The target was the bacterial co-chaperonin GroES.

Target sequence: MSKRTFKPLSNRVIVKPKEEEKITASGIVLPGSSNEKPTLGEVVAVGPGKANDAGDVIKLSVNVGDVVLHSKYGGTEVEVDGETLVILSEDDVLAVQQS

Starting nanobody, numbered sequentially along the chain: EVQLVESGGGLVQPGGSLRLSCTTSTSLLSIDILGWYRQAPGKQRELVASINSKGVLNYADSMKGRFTISRDNARNTVFLEMNNLTTEDTAVYYCNAFINNPLGELEIYWGQGTQVTVSS

Predicted complex (target, then binder):
Amino acid sequence: MSKRTFKPLSNRVIVKPKEEEKITASGIVLPGSSNEKPTLGEVVAVGPGKANDAGDVIKLSVNVGDVVLHSKYGGTEVEVDGETLVILSEDDVLAVQQS
Amino acid sequence: EVQLVESGGGLVQPGGSLRLSCTTSTSLLSIDILGWYRQAPGKQRELVASINSKGVLNYADSMKGRFTISRDNARNTVFLEMNNLTTEDTAVYYCNAFINNPLGELEIYWGQGTQVTVSS
């Protein structure tokens, strides 16, 4: 069918939400309200990186196919062809799931 | 342009099983995420299961233990094995693919869907 494409800029990533693997082990929620619970996302696209003060492009530490823990409200949700995706900056990515 | 063709839908009794197939027009190795979604009458399309190029699985909670996604790279086919079906599983099931193209753009493709009806 029809397609729409997006290319993340700078140090941004696009993730697909992963609804079933939420972090609930301790039950402790950090201050700042319910909007601070992190969620999991599957990385579907990675930007080219951000230049430092020396002009070197610093690539992101995540790759397409990684599962990341990210801030729930740190990104921008976008609907693409009936899919909900989240555009994050690298700063919104808290951890990469190792297994 | 990538084409996705679903098959294997049909009428099945409650408690029954069904296996869906989705054949792609390109190598599965070039696809970053393959997935199955479904849409029941009057409901939003929802994820059923997906598998990425690293083998990471993603199942909706209500499907865990009953549905299994798998793939056959040699045949460019992704499967959805559905067990212990109930009337709540009645829906159109869609195959889906996410591809990063050489320009760094994310492309999303959908199949036409295959109807699954669970009824006695």

All structures and effects described here were predicted by computation at the binding interface, not measured.

The first mutant changed the binder's Asn96 to Phe, at a CDR3 position that only grazed the target's Glu83. The calculation strongly disfavored it. No reliable binding pose emerged, perhaps because the ring was too bulky for the site.

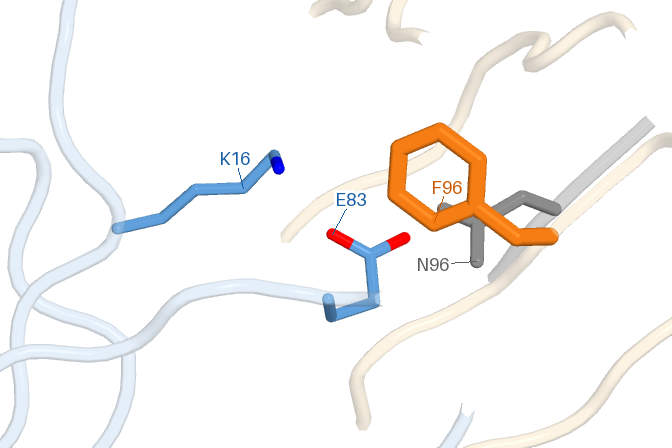
Asn96 to Phe near Lys16 and Glu83, with the old side chain gray, the new one orange and target residues blue. Dashes in these pictures mark polar contacts in a single prediction; the discussion ignores those that don't recur across predictions.

Leu106, in CDR3, formed a backbone-to-backbone hydrogen bond with the target's Phe6 and packed against its Val44. Changing Leu106 to Phe was predicted to destabilize the complex. The binder could not be placed with confidence, suggesting that a rigid ring fitted this hydrophobic patch less well than leucine.

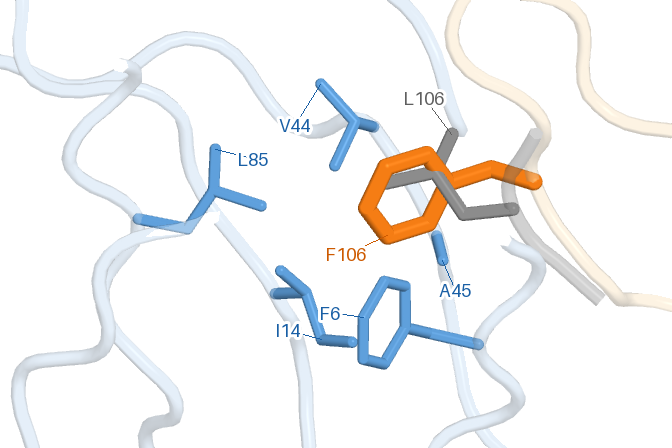
Leu106 to Phe, with the target's Phe6, Ile14 and Val44.

Gly104 to Val added a side chain where CDR3 lightly brushed the target's Phe6, Lys7 and Pro8. This mutant was heavily disfavored, and its pose was uncertain. Glycine permits backbone angles that valine resists, and the loop may have needed them.

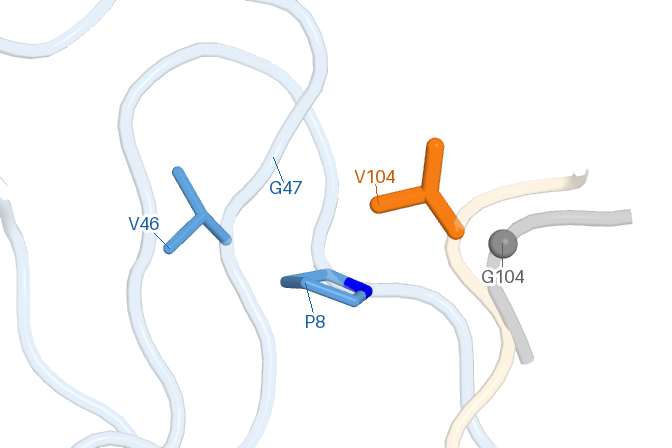
Gly104 to Val, with the target's Pro8, Val46 and Gly47.

Phe98, also in CDR3, lay against Lys16, Val44, Glu83 and Leu85 of GroES. The calculation favored changing Phe98 to Tyr, and this became the best design so far. The ring still packed on Val44, Glu83 and Leu85, and a new hydrogen bond to Glu83, presumably from the hydroxyl, probably explained the gain.

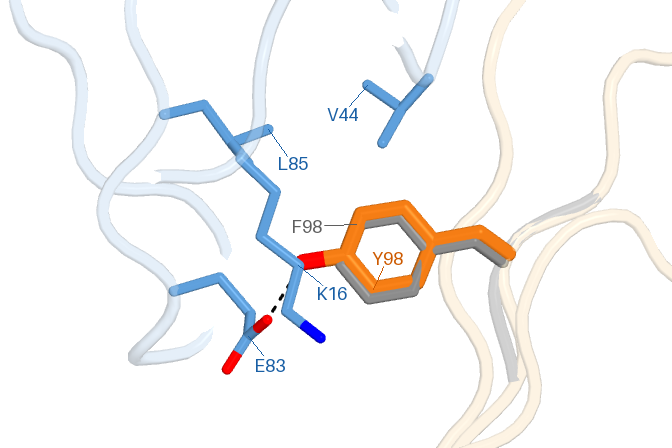
Phe98 to Tyr, with the target's Lys16, Val44, Glu83 and Leu85.

With Tyr98 in place, Leu106 to Phe was tried again, the leucine still bonded to the target's Phe6 and resting on Val44. A large destabilization was predicted, without a dependable pose. The ring appeared to be a poor fit in either background.

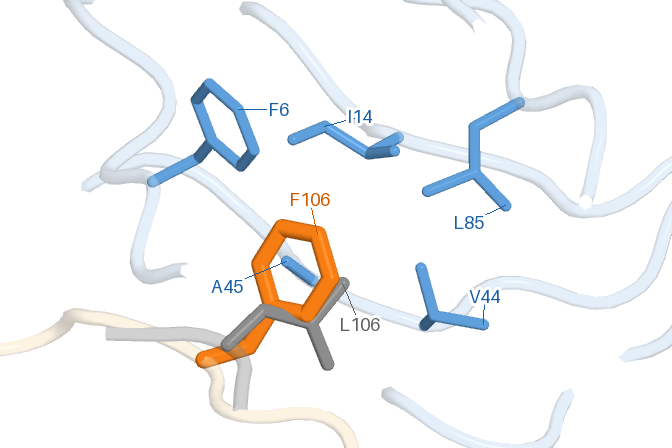
Leu106 to Phe, with the target's Phe6, Val44 and Leu85.

In CDR2, Asn58 to Ala shortened a side chain that packed on the target's Lys18. The calculation went firmly against this mutant and left its placement unresolved. Alanine may have been too small and nonpolar to engage this charged loop.

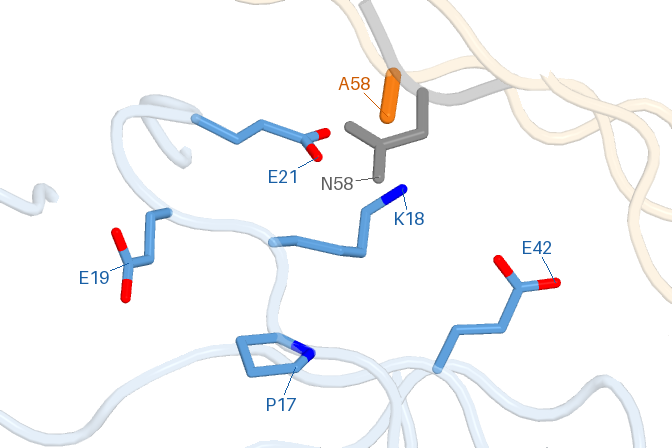
Asn58 to Ala, with the target's Lys18 and Glu19.

Tyr98 to Trp enlarged the residue that hydrogen-bonded to the target's Glu83 and touched Val44 and Leu85. This was predicted to destabilize the complex greatly. No trustworthy pose was found; the indole lacked the hydroxyl and may have crowded the site.

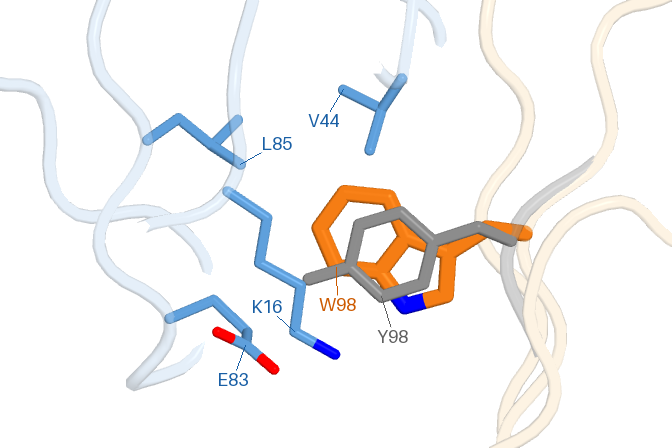
Tyr98 to Trp, with the target's Val44, Glu83 and Leu85.

The next mutant combined Asn100 to Val with Glu105 to Trp in CDR3. Asn100 had hydrogen-bonded to the backbone of the target's Val44, while Glu105 packed on Thr5. The pair was strongly disfavored and yielded no clear pose. Valine's side chain cannot form hydrogen bonds, a plausible cost, although the two effects could not be separated.

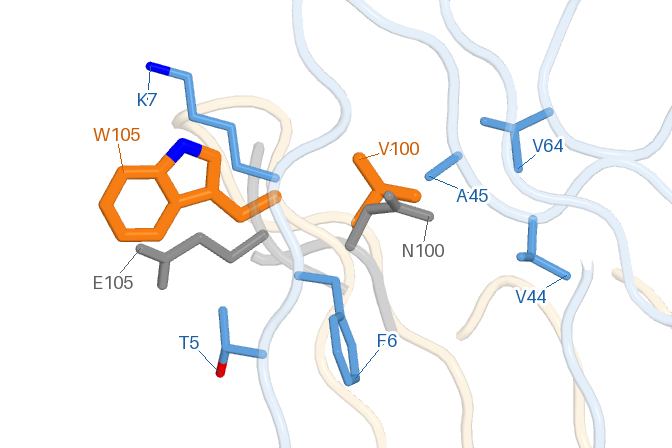
Asn100 to Val and Glu105 to Trp, with the target's Thr5, Lys7 and Val44.

Glu107 to Lys reversed the charge of a CDR3 residue lying against the target's Lys3 and Thr5. Predicted stability was essentially unchanged, and Glu107 was kept. The lysine touched only Thr5, while the binder's Glu105 lost contact with Thr5 and its Tyr109 with Lys3. The contacts did not explain why these losses cost so little.

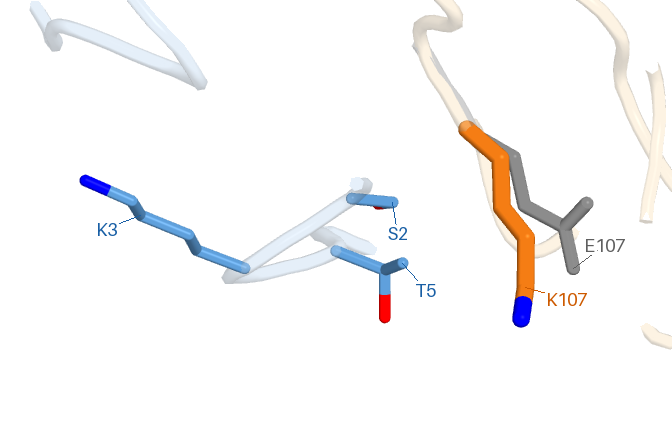
Glu107 to Lys, with the target's Lys3 and Thr5.

Leu106 to Ile altered the shape, but not the size, of the residue meeting the target's Phe6 and Val44. The calculation disfavored it by a wide margin and could not settle on a pose. Branching next to the backbone may have disturbed the packing or the hydrogen bond to Phe6.

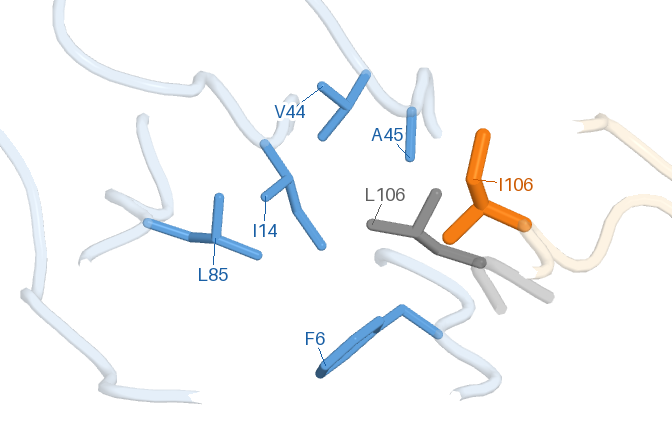
Leu106 to Ile, with the target's Phe6, Ile14 and Val44.

In CDR1, Asp32 packed on the target's Val64. Changing Asp32 to Trp was predicted to be highly destabilizing, and the modelled arrangement was unreliable. Although valine is a hydrophobic partner, there may have been too little room for an indole.

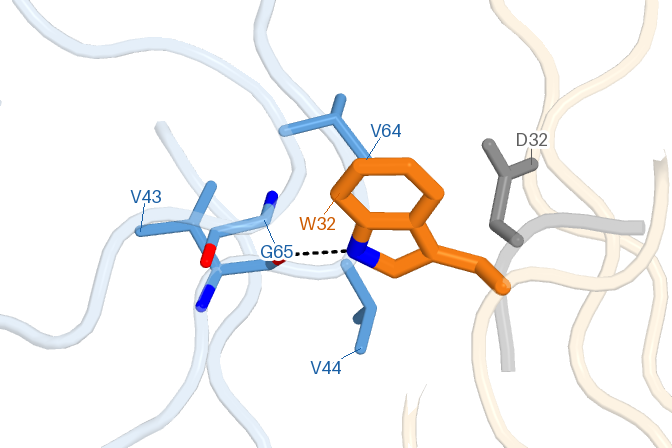
Asp32 to Trp, with the target's Val44, Val64 and Gly65.

Asn58 to Lys introduced a positive charge where the asparagine had rested on the target's Lys18. This mutant was sharply disfavored and had no credible pose. The longer side chain may have been crowded, or repelled by Lys18.

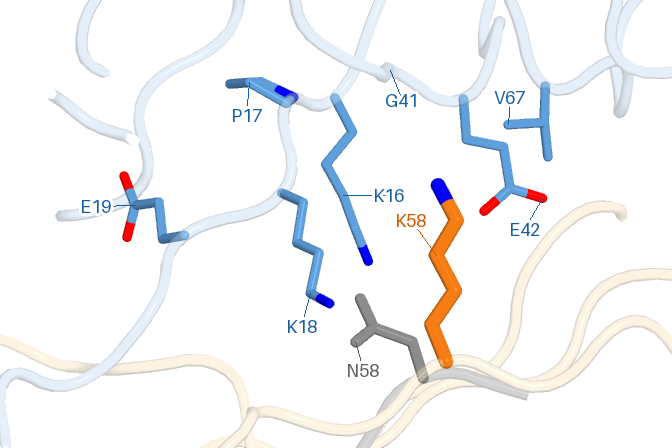
Asn58 to Lys, with the target's Lys16, Lys18 and Glu19.

Ile108 to Gly removed a CDR3 side chain that packed on the target's Val80 and Glu83, at a position whose backbone hydrogen-bonded to Lys3. The predicted complex was far less stable, with its geometry in doubt. Lost packing and a more flexible backbone could both have contributed.

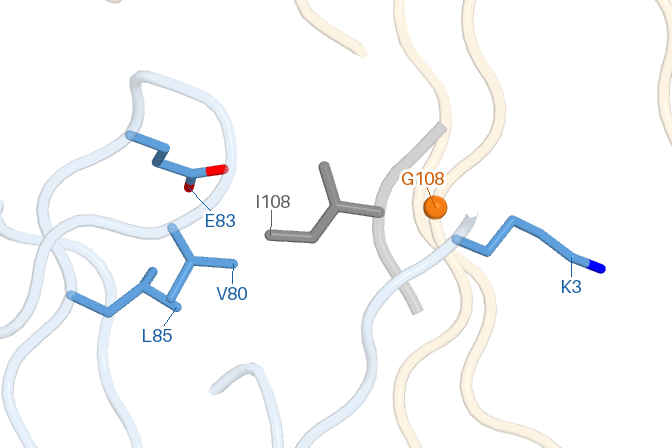
Ile108 to Gly, with the target's Lys3, Val80 and Glu83.

Asn58 to Asp placed a negative charge at the contact with the target's Lys18. The change was predicted to stabilize the complex and was carried forward with Tyr98. Asp58 packed on both Lys18 and Glu19 and hydrogen-bonded to the Glu19 backbone. The binder's Leu47 also reached Glu19, and its Asp61 no longer sat near that like charge. Together with the alanine and lysine results, this suggested a preference for a short polar side chain, ideally an acidic one.

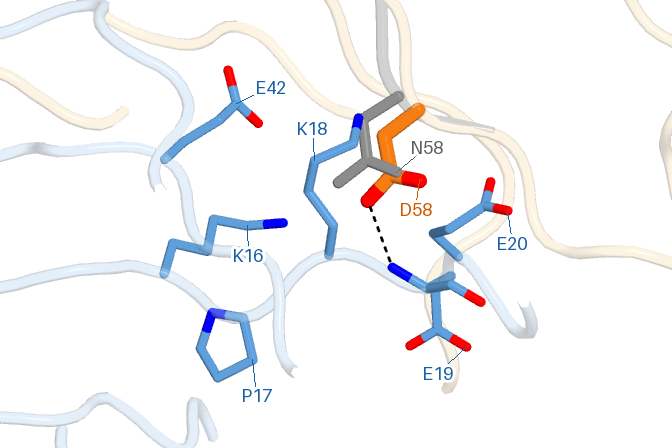
Asn58 to Asp, with the target's Lys18, Glu19 and Glu20.

Another mutant paired Tyr98 to Asp with Glu105 to Trp. Tyr98 had packed on the target's Lys16, Val44, Glu83 and Leu85 and hydrogen-bonded to Glu83; Glu105 had touched Thr5. The calculation favored the pair over the best design so far, and both changes were kept.

Trp105 lay across Thr5 and Lys7, whereas Asp98 gave up the ring's contacts and sat near the like charge of Glu83. Elsewhere, the binder's Glu1 gained a salt bridge to Lys3, its Tyr37 traded a hydrogen bond with Glu83 for one with Lys16, and its Asn52 packed on Glu42 but lost a bond to the Gly65 backbone. Its Asp32 also left Val64. Broader packing by tryptophan and these shifts may have offset the losses, but neither change was tested alone. The tolerance of Trp105 here did cast suspicion on Val100 in the earlier pair.

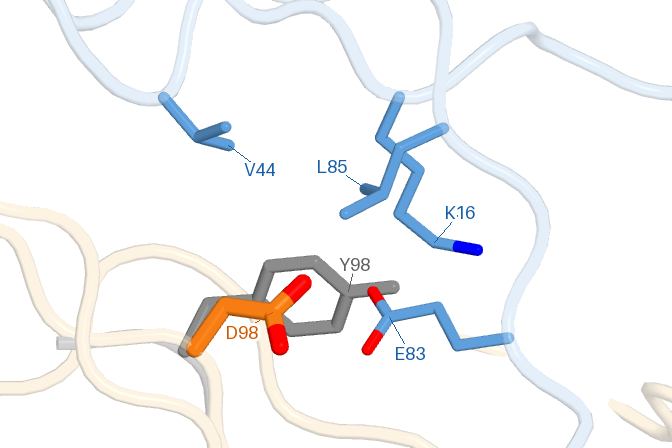
Tyr98 to Asp, with the target's Lys16, Val44, Glu83 and Leu85.

Leu106 to Trp was then made where the leucine packed on the target's Ile14 and Val44 and paired with the Phe6 backbone. It was markedly disfavored, and no convincing pose remained. Like the phenylalanine and isoleucine results, this pointed to a site closely matched to leucine's shape.

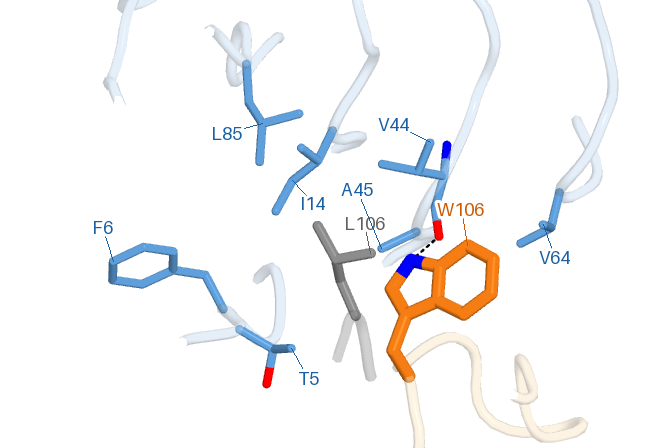
Leu106 to Trp, with the target's Phe6, Ile14 and Val44.

The best design overall carried Asp58, Asp98 and Trp105. Its interface was modelled with confidence, and its complex was predicted to be far more stable than the starting one.

Final sequence: EVQLVESGGGLVQPGGSLRLSCTTSTSLLSIDILGWYRQAPGKQRELVASINSKGVLDYADSMKGRFTISRDNARNTVFLEMNNLTTEDTAVYYCNADINNPLGWLEIYWGQGTQVTVSS

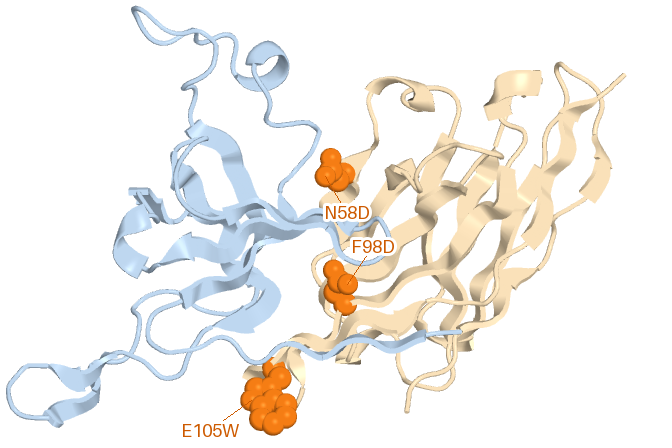
The whole final complex, with GroES pale blue, the nanobody pale orange and side chains that differ from the start as orange spheres.

The predictions favored a binder that ran along the N-terminal strand of GroES, with Leu106, Ile108 and Trp110 pairing backbone to backbone with the target's Phe6, Arg4 and Ser2. They favored leucine at binder position 106, against Ile14 and Val44, and a hydrophobic side chain at 108, against Val80. Glycine at 104 and a hydrogen-bonding asparagine at 100 appeared worth keeping, the latter on less direct evidence. Facing the target's Lys18 and Glu19, position 58 did best with aspartate. Position 98 preferred tyrosine among the aromatics, while aspartate there and tryptophan at 105 were favored only as a pair, and the charge at 107 mattered little. The calculations argued against aromatic bulk at 32, 96 and 106, tryptophan at 98, valine at 104, isoleucine at 106, glycine at 108, and alanine or lysine at 58.